# Reading a minibinder interface on a gene transfer agent family protein

A loop methionine marks this site, sitting between a short strand and a largely hydrophobic spread of helices. The target was a gene transfer agent family protein from Oceaniovalibus sp. ACAM 378, and the binder was a 63-residue, three-helix miniprotein. All structures and outcomes here came from computer prediction, and real binding may differ.

Target sequence: MANALKGEVAVTVAGKVWILLMDFNAMCAFEEETKLKVTEFMDQMENGGDLSAIHIRAFIWCMLLERQPDATKKDAGRVLSEDPDALTRALGAAFPDAEADTEEAPGEAKAAQG

Starting binder: MSLLKKLKKIIKSEKIDAPAAFELALIAYLMGLITGDEEEKEEYKEIARKFIRRAKKIFKKYQ

Co-folded model of the target and the binder:
């Protein structure tokens, strides 16, 4: 059973819902903004390198653009850093089966893969 | 439950695609930077690596 998270995570911060979407357009926007290839960014993260805070914020911002085209870099800086508990709730909603005490939906009993 | 525990459960799922895995890697990495718990920092770093490997494996599959 497919989980509803297909690259979208909804985070509520200060009463506003932000949709983070990782997709090809977000990756392209990241490369254009930073001049860093996504593969180089992924390699740095895999190797335990110290990723630039500027690049991390740039990726968050690019993930906001599809659903919040008016989102700013300041919005991106706030969304994941200001309220870490909001992320926990967002991931709990996106992956309810990992909670183990809610309705069973861990990729089972729901729609097949898309 | 803590975000780290949630991420550990999610990585065991086979239902995420490469973009989702990459997104979760970025989230895990960011949390490793801002957590005040030194033990969690290392665990976030490890889980971020696992998500990145998942993303690269799935991405390669679609090549």
């Amino acid at each position: 059973m497919a989980n509803a998270l297909k690259g979208e995570v909804a985070v509520t911060v200060a009463g506003k819902v932000w949709i983070l979407l990782m997709d090809f357009n977000a990756m392209c926007a990241f490369e254009e903004e930073t001049k860093l290839k996504v593969t180089e960014f992924m390699d740095q993260m895999e190797n335990g390198g110290d990723l630039s805070a500027i690049h991390i914020r740039a990726f968050i911002w690019c993930m906001l653009l599809e659903r919040q085209p008016d989102a700013t870099k300041k919005d991106a800086g706030r969304v994941l850093s200001e309220d870490p508990d909001a992320l926990t709730r967002a991931l709990g909603a996106a992956f309810p089966d990992a909670e183990a005490d809610t309705e069973e939906a861990p990729g089972e009993a729901k729609a097949a893969q898309g | 439950m803590s975000l780290l525990k949630k991420l550990k459960k999610i990585i065991k799922s086979e239902k995420i695609d490469a973009p989702a895995a990459f997104e979760l890697a970025l989230i895990a990495y960011l949390m490793g930077l801002i957590t005040g718990d030194e033990e969690e920092k290392e665990e976030y770093k490890e889980i971020a690596r696992k998500f990145i490997r998942r993303a690269k494996k799935i991405f390669k599959k679609y090549q």

Each candidate was built on, and compared with, the best design up to that point, called the template.

## The central helix and its neighbor

The first candidate combined K15I and L26E, and predicted affinity decreased sharply. Binder Lys15, in a loop, had no consistent target contact, whereas Leu26 on helix 2 had rested against target Phe41 and Phe59. No reliable binding arrangement emerged for the candidate. Burying a carboxylate among aromatic rings was the likelier problem, although the mutations were not separated.

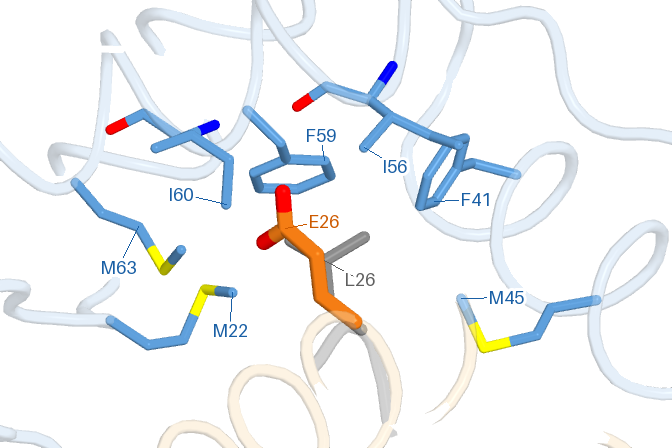
L26E, overlaid on the earlier design's pose near target Phe41 and Phe59, with the old side chain gray, the new one orange and target residues blue. Throughout, dashed lines are the polar contacts of just the one model drawn; the text follows the consensus of the predictions, so the two can differ.

P19N was computed to be favorable and became the template. At the start of helix 2, asparagine touched target Met22 just as proline had, while binder Ala20 newly reached target Leu5 and binder Glu23 reached target Gly7. Removing the rigid proline ring may have let this end of the helix settle against the target's loops.

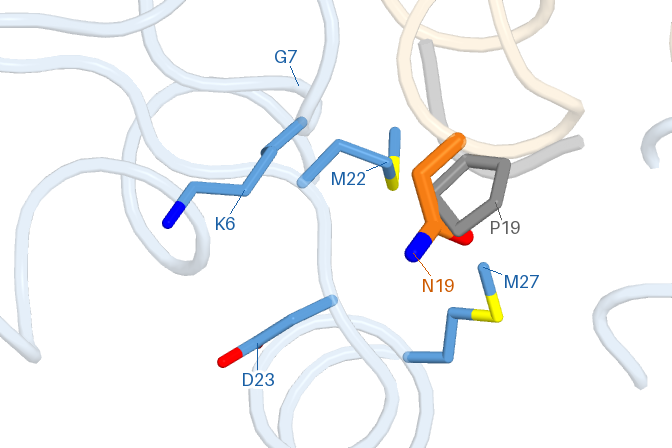
P19N beside target Lys6, Gly7 and Met22.

A48L, on helix 3, was predicted to diminish binding severely. The alanine had only grazed target Met45, and with leucine the complex could not be modelled with confidence. There was probably too little room for the larger side chain.

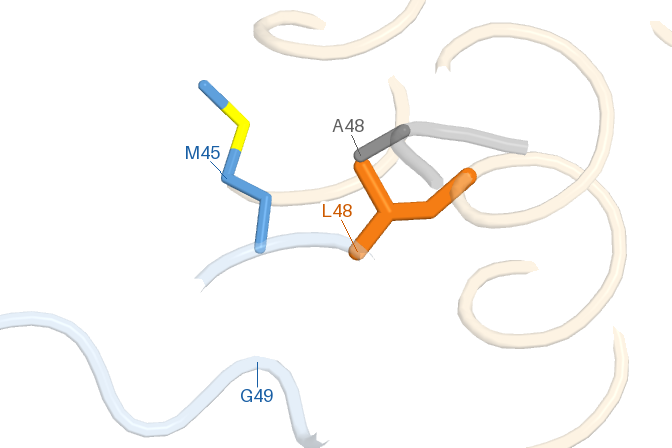
A48L near target Met45 and Gly49.

With I52V, one turn further along, predicted affinity was essentially unchanged, so the template stayed. Valine met the same target residues as isoleucine, Met42, Met45 and Glu46, suggesting that the extra carbon was dispensable.

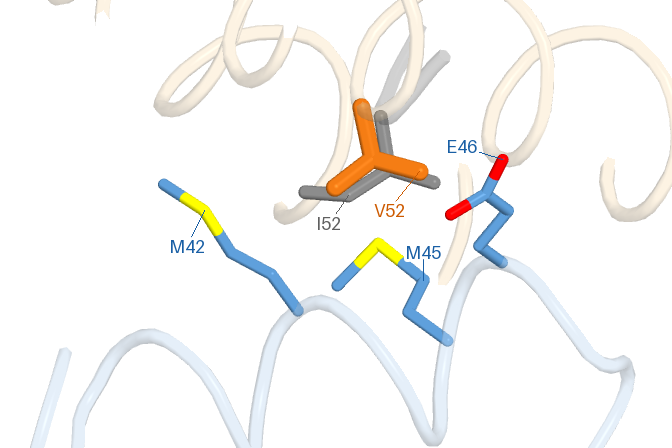
I52V with target Met42, Met45 and Glu46.

L30A was predicted to boost binding and was carried forward. On helix 2, leucine had touched target Ile56 and Leu80. Alanine kept only Leu80, but binder Leu33 now reached target Ala53 and Ile56, and binder Lys6 reached target Thr88. The recently gained contacts with target Leu5 and Gly7 disappeared. A smaller side chain plausibly let the far end of the helix sit closer.

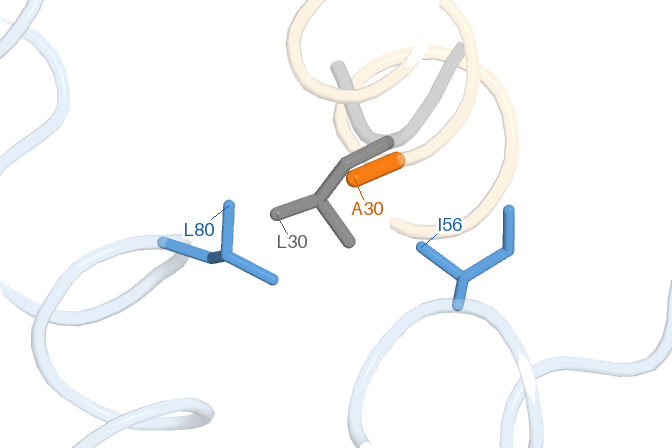
L30A next to target Ile56 and Leu80.

## The strand edge and the surrounding helices

Pairing N19L with E23I was computed to be unfavorable. Leu19 added target Gly7, Glu8 and Val9 to the existing Met22 contact. Binder Glu23 had lain against target Val9, Leu20, Met22 and Met63, and isoleucine traded Met22 for Leu91. The whole binder shifted, with its Leu3 leaving target Leu87 and Leu91 and its Lys6 forming a salt bridge to target Asp85. Extra local packing apparently could not compensate for the displacement.

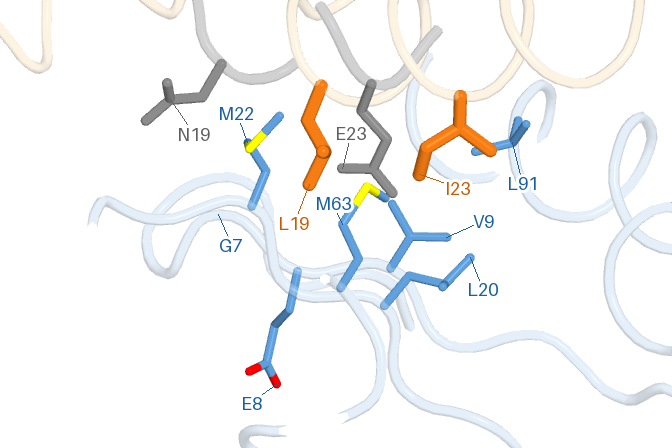
N19L and E23I among target Gly7, Val9, Leu20, Met22 and Leu91.

Predicted affinity decreased with E23N. Asparagine hydrogen-bonded to the backbone of target Gly7 and Leu20 and still touched Val9 and Met63, but no longer Met22. Binder Phe22 also lost target Met27 and Val38. The shorter side chain may have gained its hydrogen bonds at the expense of nearby packing.

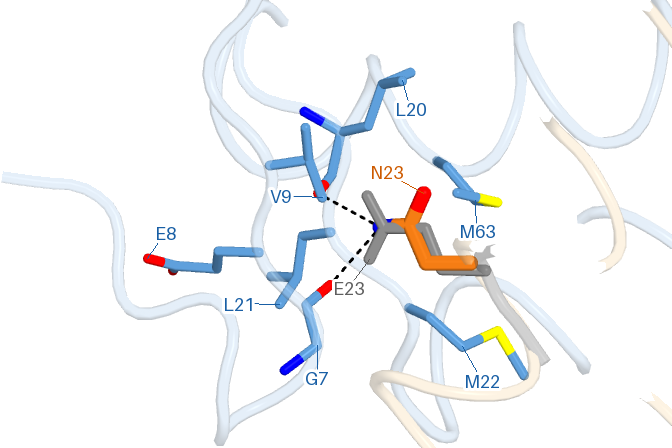
E23N with target Gly7, Val9, Leu20 and Met63.

L26I was computed to be neutral and was not retained at this stage. Isoleucine preserved the contacts with target Phe41 and Phe59 and added Ile60 and Met63, while binder Glu23 gained a hydrogen bond to the backbone of target Met22. Those additions brought no clear benefit, so either hydrophobic isomer seemed to suit the pocket.

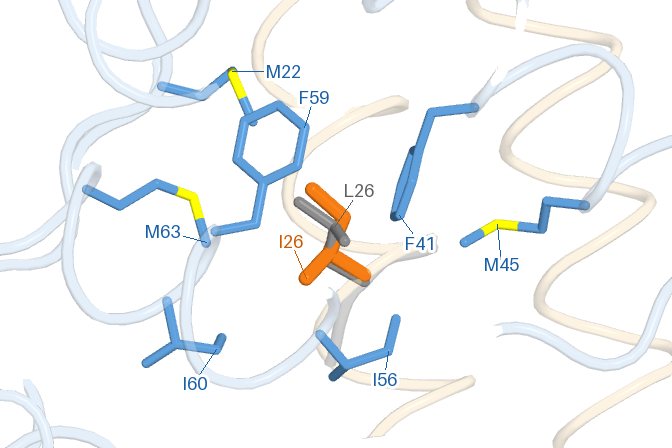
L26I surrounded by target Phe41, Phe59, Ile60 and Met63.

The charge reversal K57E left predicted affinity about the same and was set aside. Neither side chain at this helix 3 position made lasting contact with the target, which probably explained the tolerance. Elsewhere, binder Lys6 slipped off target Thr88.

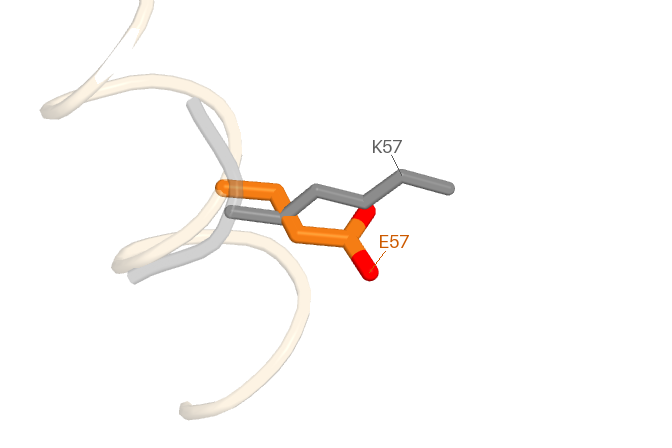
K57E, with no target residue close enough to be drawn.

E23V together with K56R was predicted to diminish binding. On helix 3, arginine reproduced lysine's contact with target Met42 and its salt bridges to Asp43 and Glu46. Valine kept target Val9, Leu20 and Met63 but missed Met22, and binder Phe22, Leu33 and Ile34 each lost some packing. The short, branched valine was the stronger suspect, though neither mutation was tried alone.

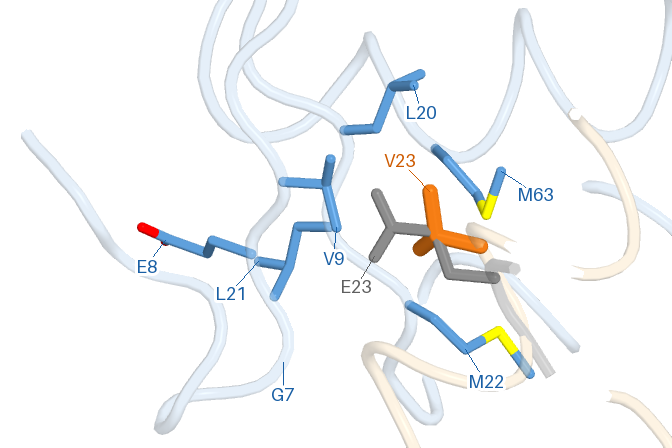
E23V near target Val9, Leu20, Met22 and Met63.

On its own, E23I was computed to be unfavorable. Isoleucine again exchanged target Met22 for Leu91, and the binder again moved, pulling its Leu3 off target Leu87 and Leu91. Binder Lys6 paired with target Asp85 but also approached the like-charged Arg89. E23I was thus enough to cause a shift without N19L, perhaps because branching close to the backbone fitted poorly here.

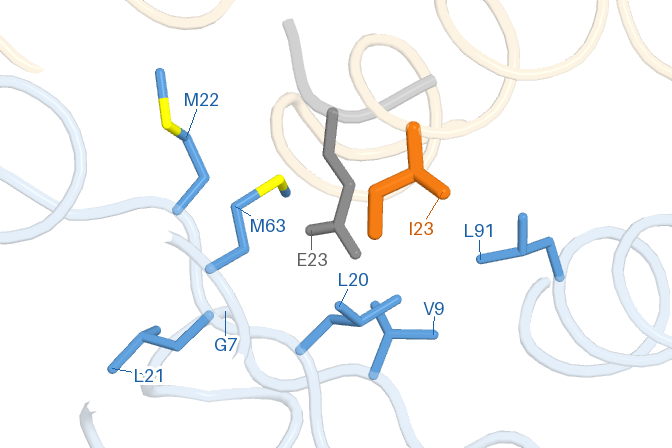
E23I with target Val9, Leu20, Met63 and Leu91.

## Helix 1 and the target's loops

Predicted affinity increased when K6L was combined with L26I, and both entered the template. On helix 1, lysine had touched target Thr88 and Gly92 and formed a salt bridge with Glu99. Leucine instead lay against Leu91, Ala98 and Glu99. Ile26 again reached target Ile60 and Met63, binder Asp17 gained a backbone-to-backbone hydrogen bond with target Leu5, and binder Glu23 gained contact with target Gly7 and a hydrogen bond to the Met22 backbone. Since L26I alone had been neutral, K6L probably drove the gain, with hydrophobic packing outweighing the lost salt bridge.

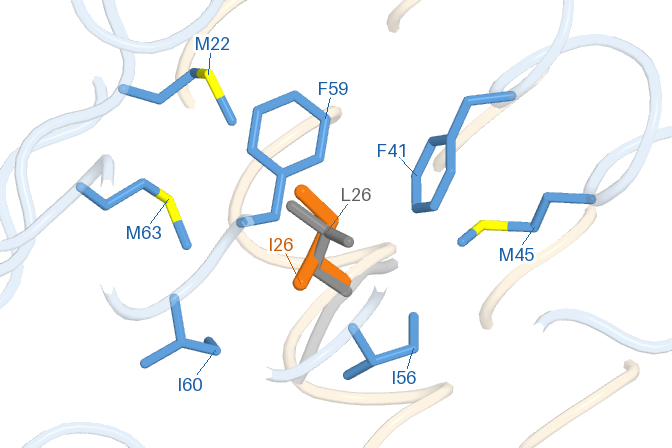
L26I amid target Phe41, Phe59, Ile60 and Met63.

For D17Y with Y29I, predicted affinity decreased. In the binder's loop, Tyr17 kept the backbone bond to target Leu5 and also touched target Lys6. On helix 2, Ile29 retained tyrosine's contacts with target Met45, Leu51 and Ile56, but had no hydroxyl to bond with the backbone of Gly49 and Leu51. Binder Asn19 gained hydrogen bonds, while binder Phe22 lost target Phe41. The missing hydroxyl was a reasonable explanation, but D17Y may have contributed.

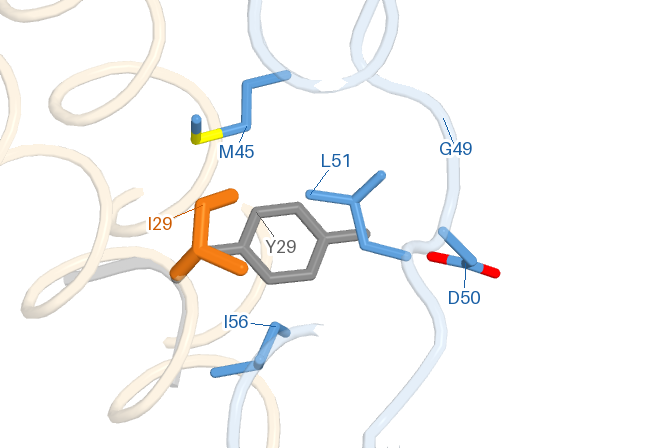
Y29I beside target Met45, Gly49, Leu51 and Ile56.

## The methionine-rich patch

F22K plus F59Y was computed to be strongly unfavorable. Binder Phe22 had nestled among target Met22, Met27, Val38, Phe41, Met42 and Phe59, while the binder's own Phe59, on helix 3, had touched only target Met42. The candidate yielded no trustworthy pose. Putting lysine's charge into that oily pocket seemed more damaging than adding a peripheral hydroxyl, although the effects were not isolated.

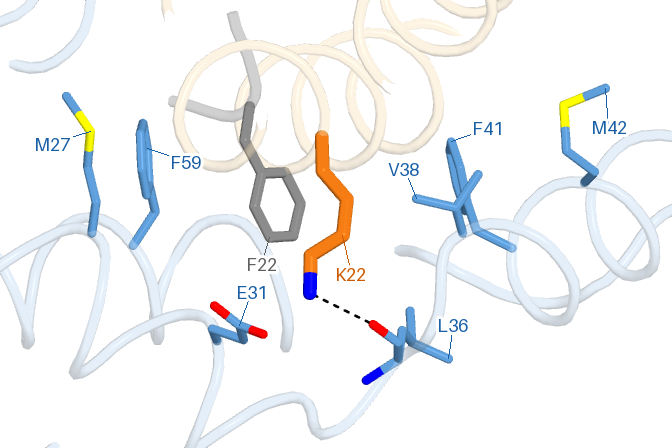
F22K among target Met27, Val38, Phe41, Met42 and Phe59.

F59M made no appreciable difference to predicted affinity, and the template was kept. Methionine touched target Met42 as phenylalanine had, so an aromatic ring seemed unnecessary. Binder Glu23 lost its hydrogen bond to the target Met22 backbone at no evident cost.

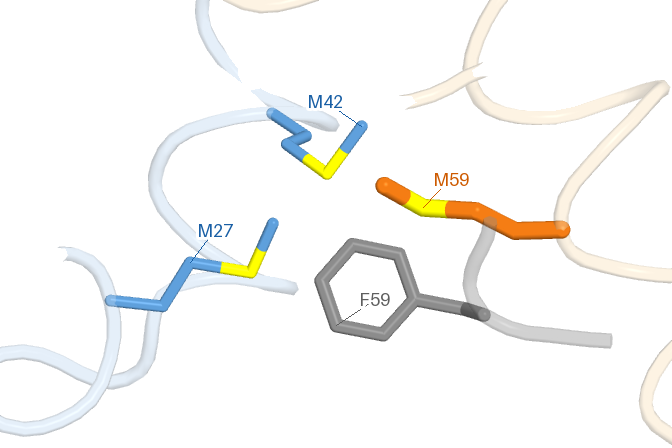
F59M near target Met27 and Met42, with the old binder overlaid on the new pose.

E23M combined with F59M was predicted to boost binding, and both were adopted. Met59 still touched target Met42. Met23 kept glutamate's contacts with target Gly7, Val9, Met22 and Met63, giving up Leu20 and the backbone hydrogen bond. Binder Lys5 reached target Thr102, while binder Ile26 and Lys56 lost target Phe41 and Met42, respectively. With F59M neutral alone, E23M was the likely source of the gain. Unlike asparagine, valine or isoleucine, methionine offered glutamate's long, flexible reach, and it did so without burying a charge.

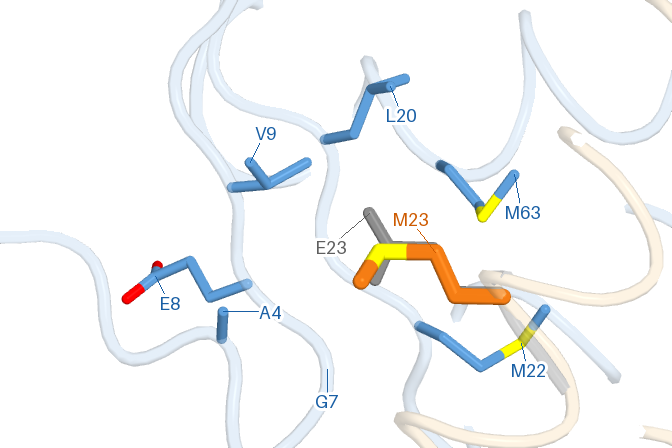
E23M with target Gly7, Val9, Met22 and Met63.

Predicted affinity held roughly steady with F22L, which was not adopted. Of phenylalanine's target partners, leucine kept only Met22 and Met42, and binder Met23 lost target Met22. Binder Ile26 and Lys56 regained target Phe41 and Met42, and binder Lys15 reached target Leu5. That repacking may have offset the loss of the ring.

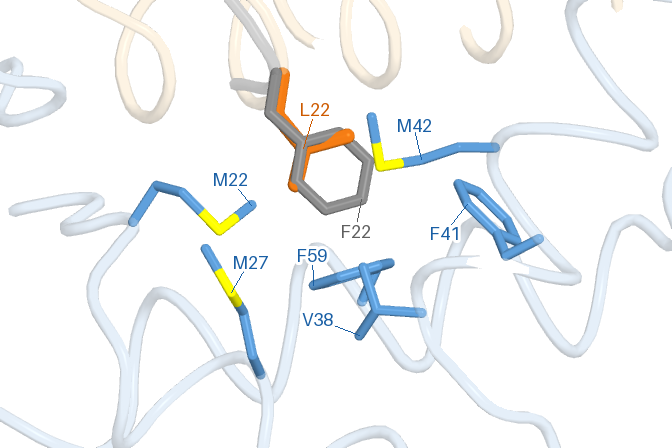
F22L near target Met22, Met27, Val38, Phe41, Met42 and Phe59.

## The whole interface

The best design carried K6L, P19N, E23M, L26I, L30A and F59M. Its interface was modelled with confidence, and its predicted binding was far better than that of the starting binder.

Final binder: MSLLKLLKKIIKSEKIDANAAFMLAIIAYAMGLITGDEEEKEEYKEIARKFIRRAKKIMKKYQ

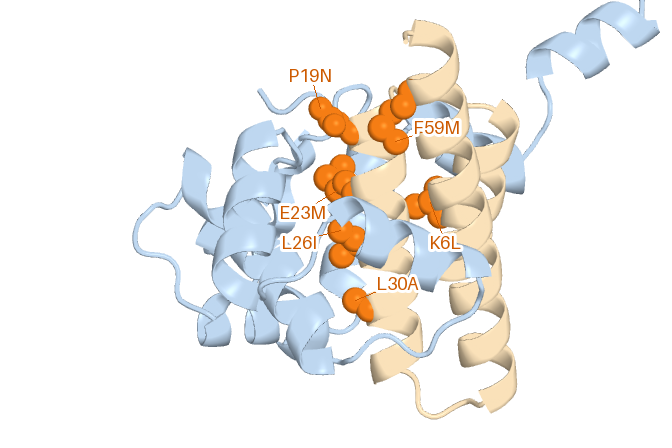
The final complex, with the target pale blue, the binder pale orange and side chains that differ from the start shown as orange spheres.

The predictions favored a hydrophobic face on binder helix 2, with shape mattering as much as oiliness. Binder position 22 accepted phenylalanine or leucine against target Met22 and Met42, and position 26 accepted leucine or isoleucine against target Phe59. Position 23 did best with long, unbranched methionine beside target Val9 and Met63. Asparagine was preferred to proline at 19, and alanine to leucine at 30. Tyr29 appeared worth keeping for its hydrogen bonds to the target's loop backbone.

On binder helix 1, the predictions favored leucine at position 6, against target Leu91 and Ala98. On helix 3, they favored a small residue at 48 and tolerated modest hydrophobic swaps at 52 and 59. Binder Arg53 and Lys56 complemented the acidic rim formed by target Asp43 and Glu46, though their charges were never removed to test that role. The changes to avoid were bulk at 48, short or beta-branched side chains at 23 and, judging from paired mutations, charge at 22 or 26.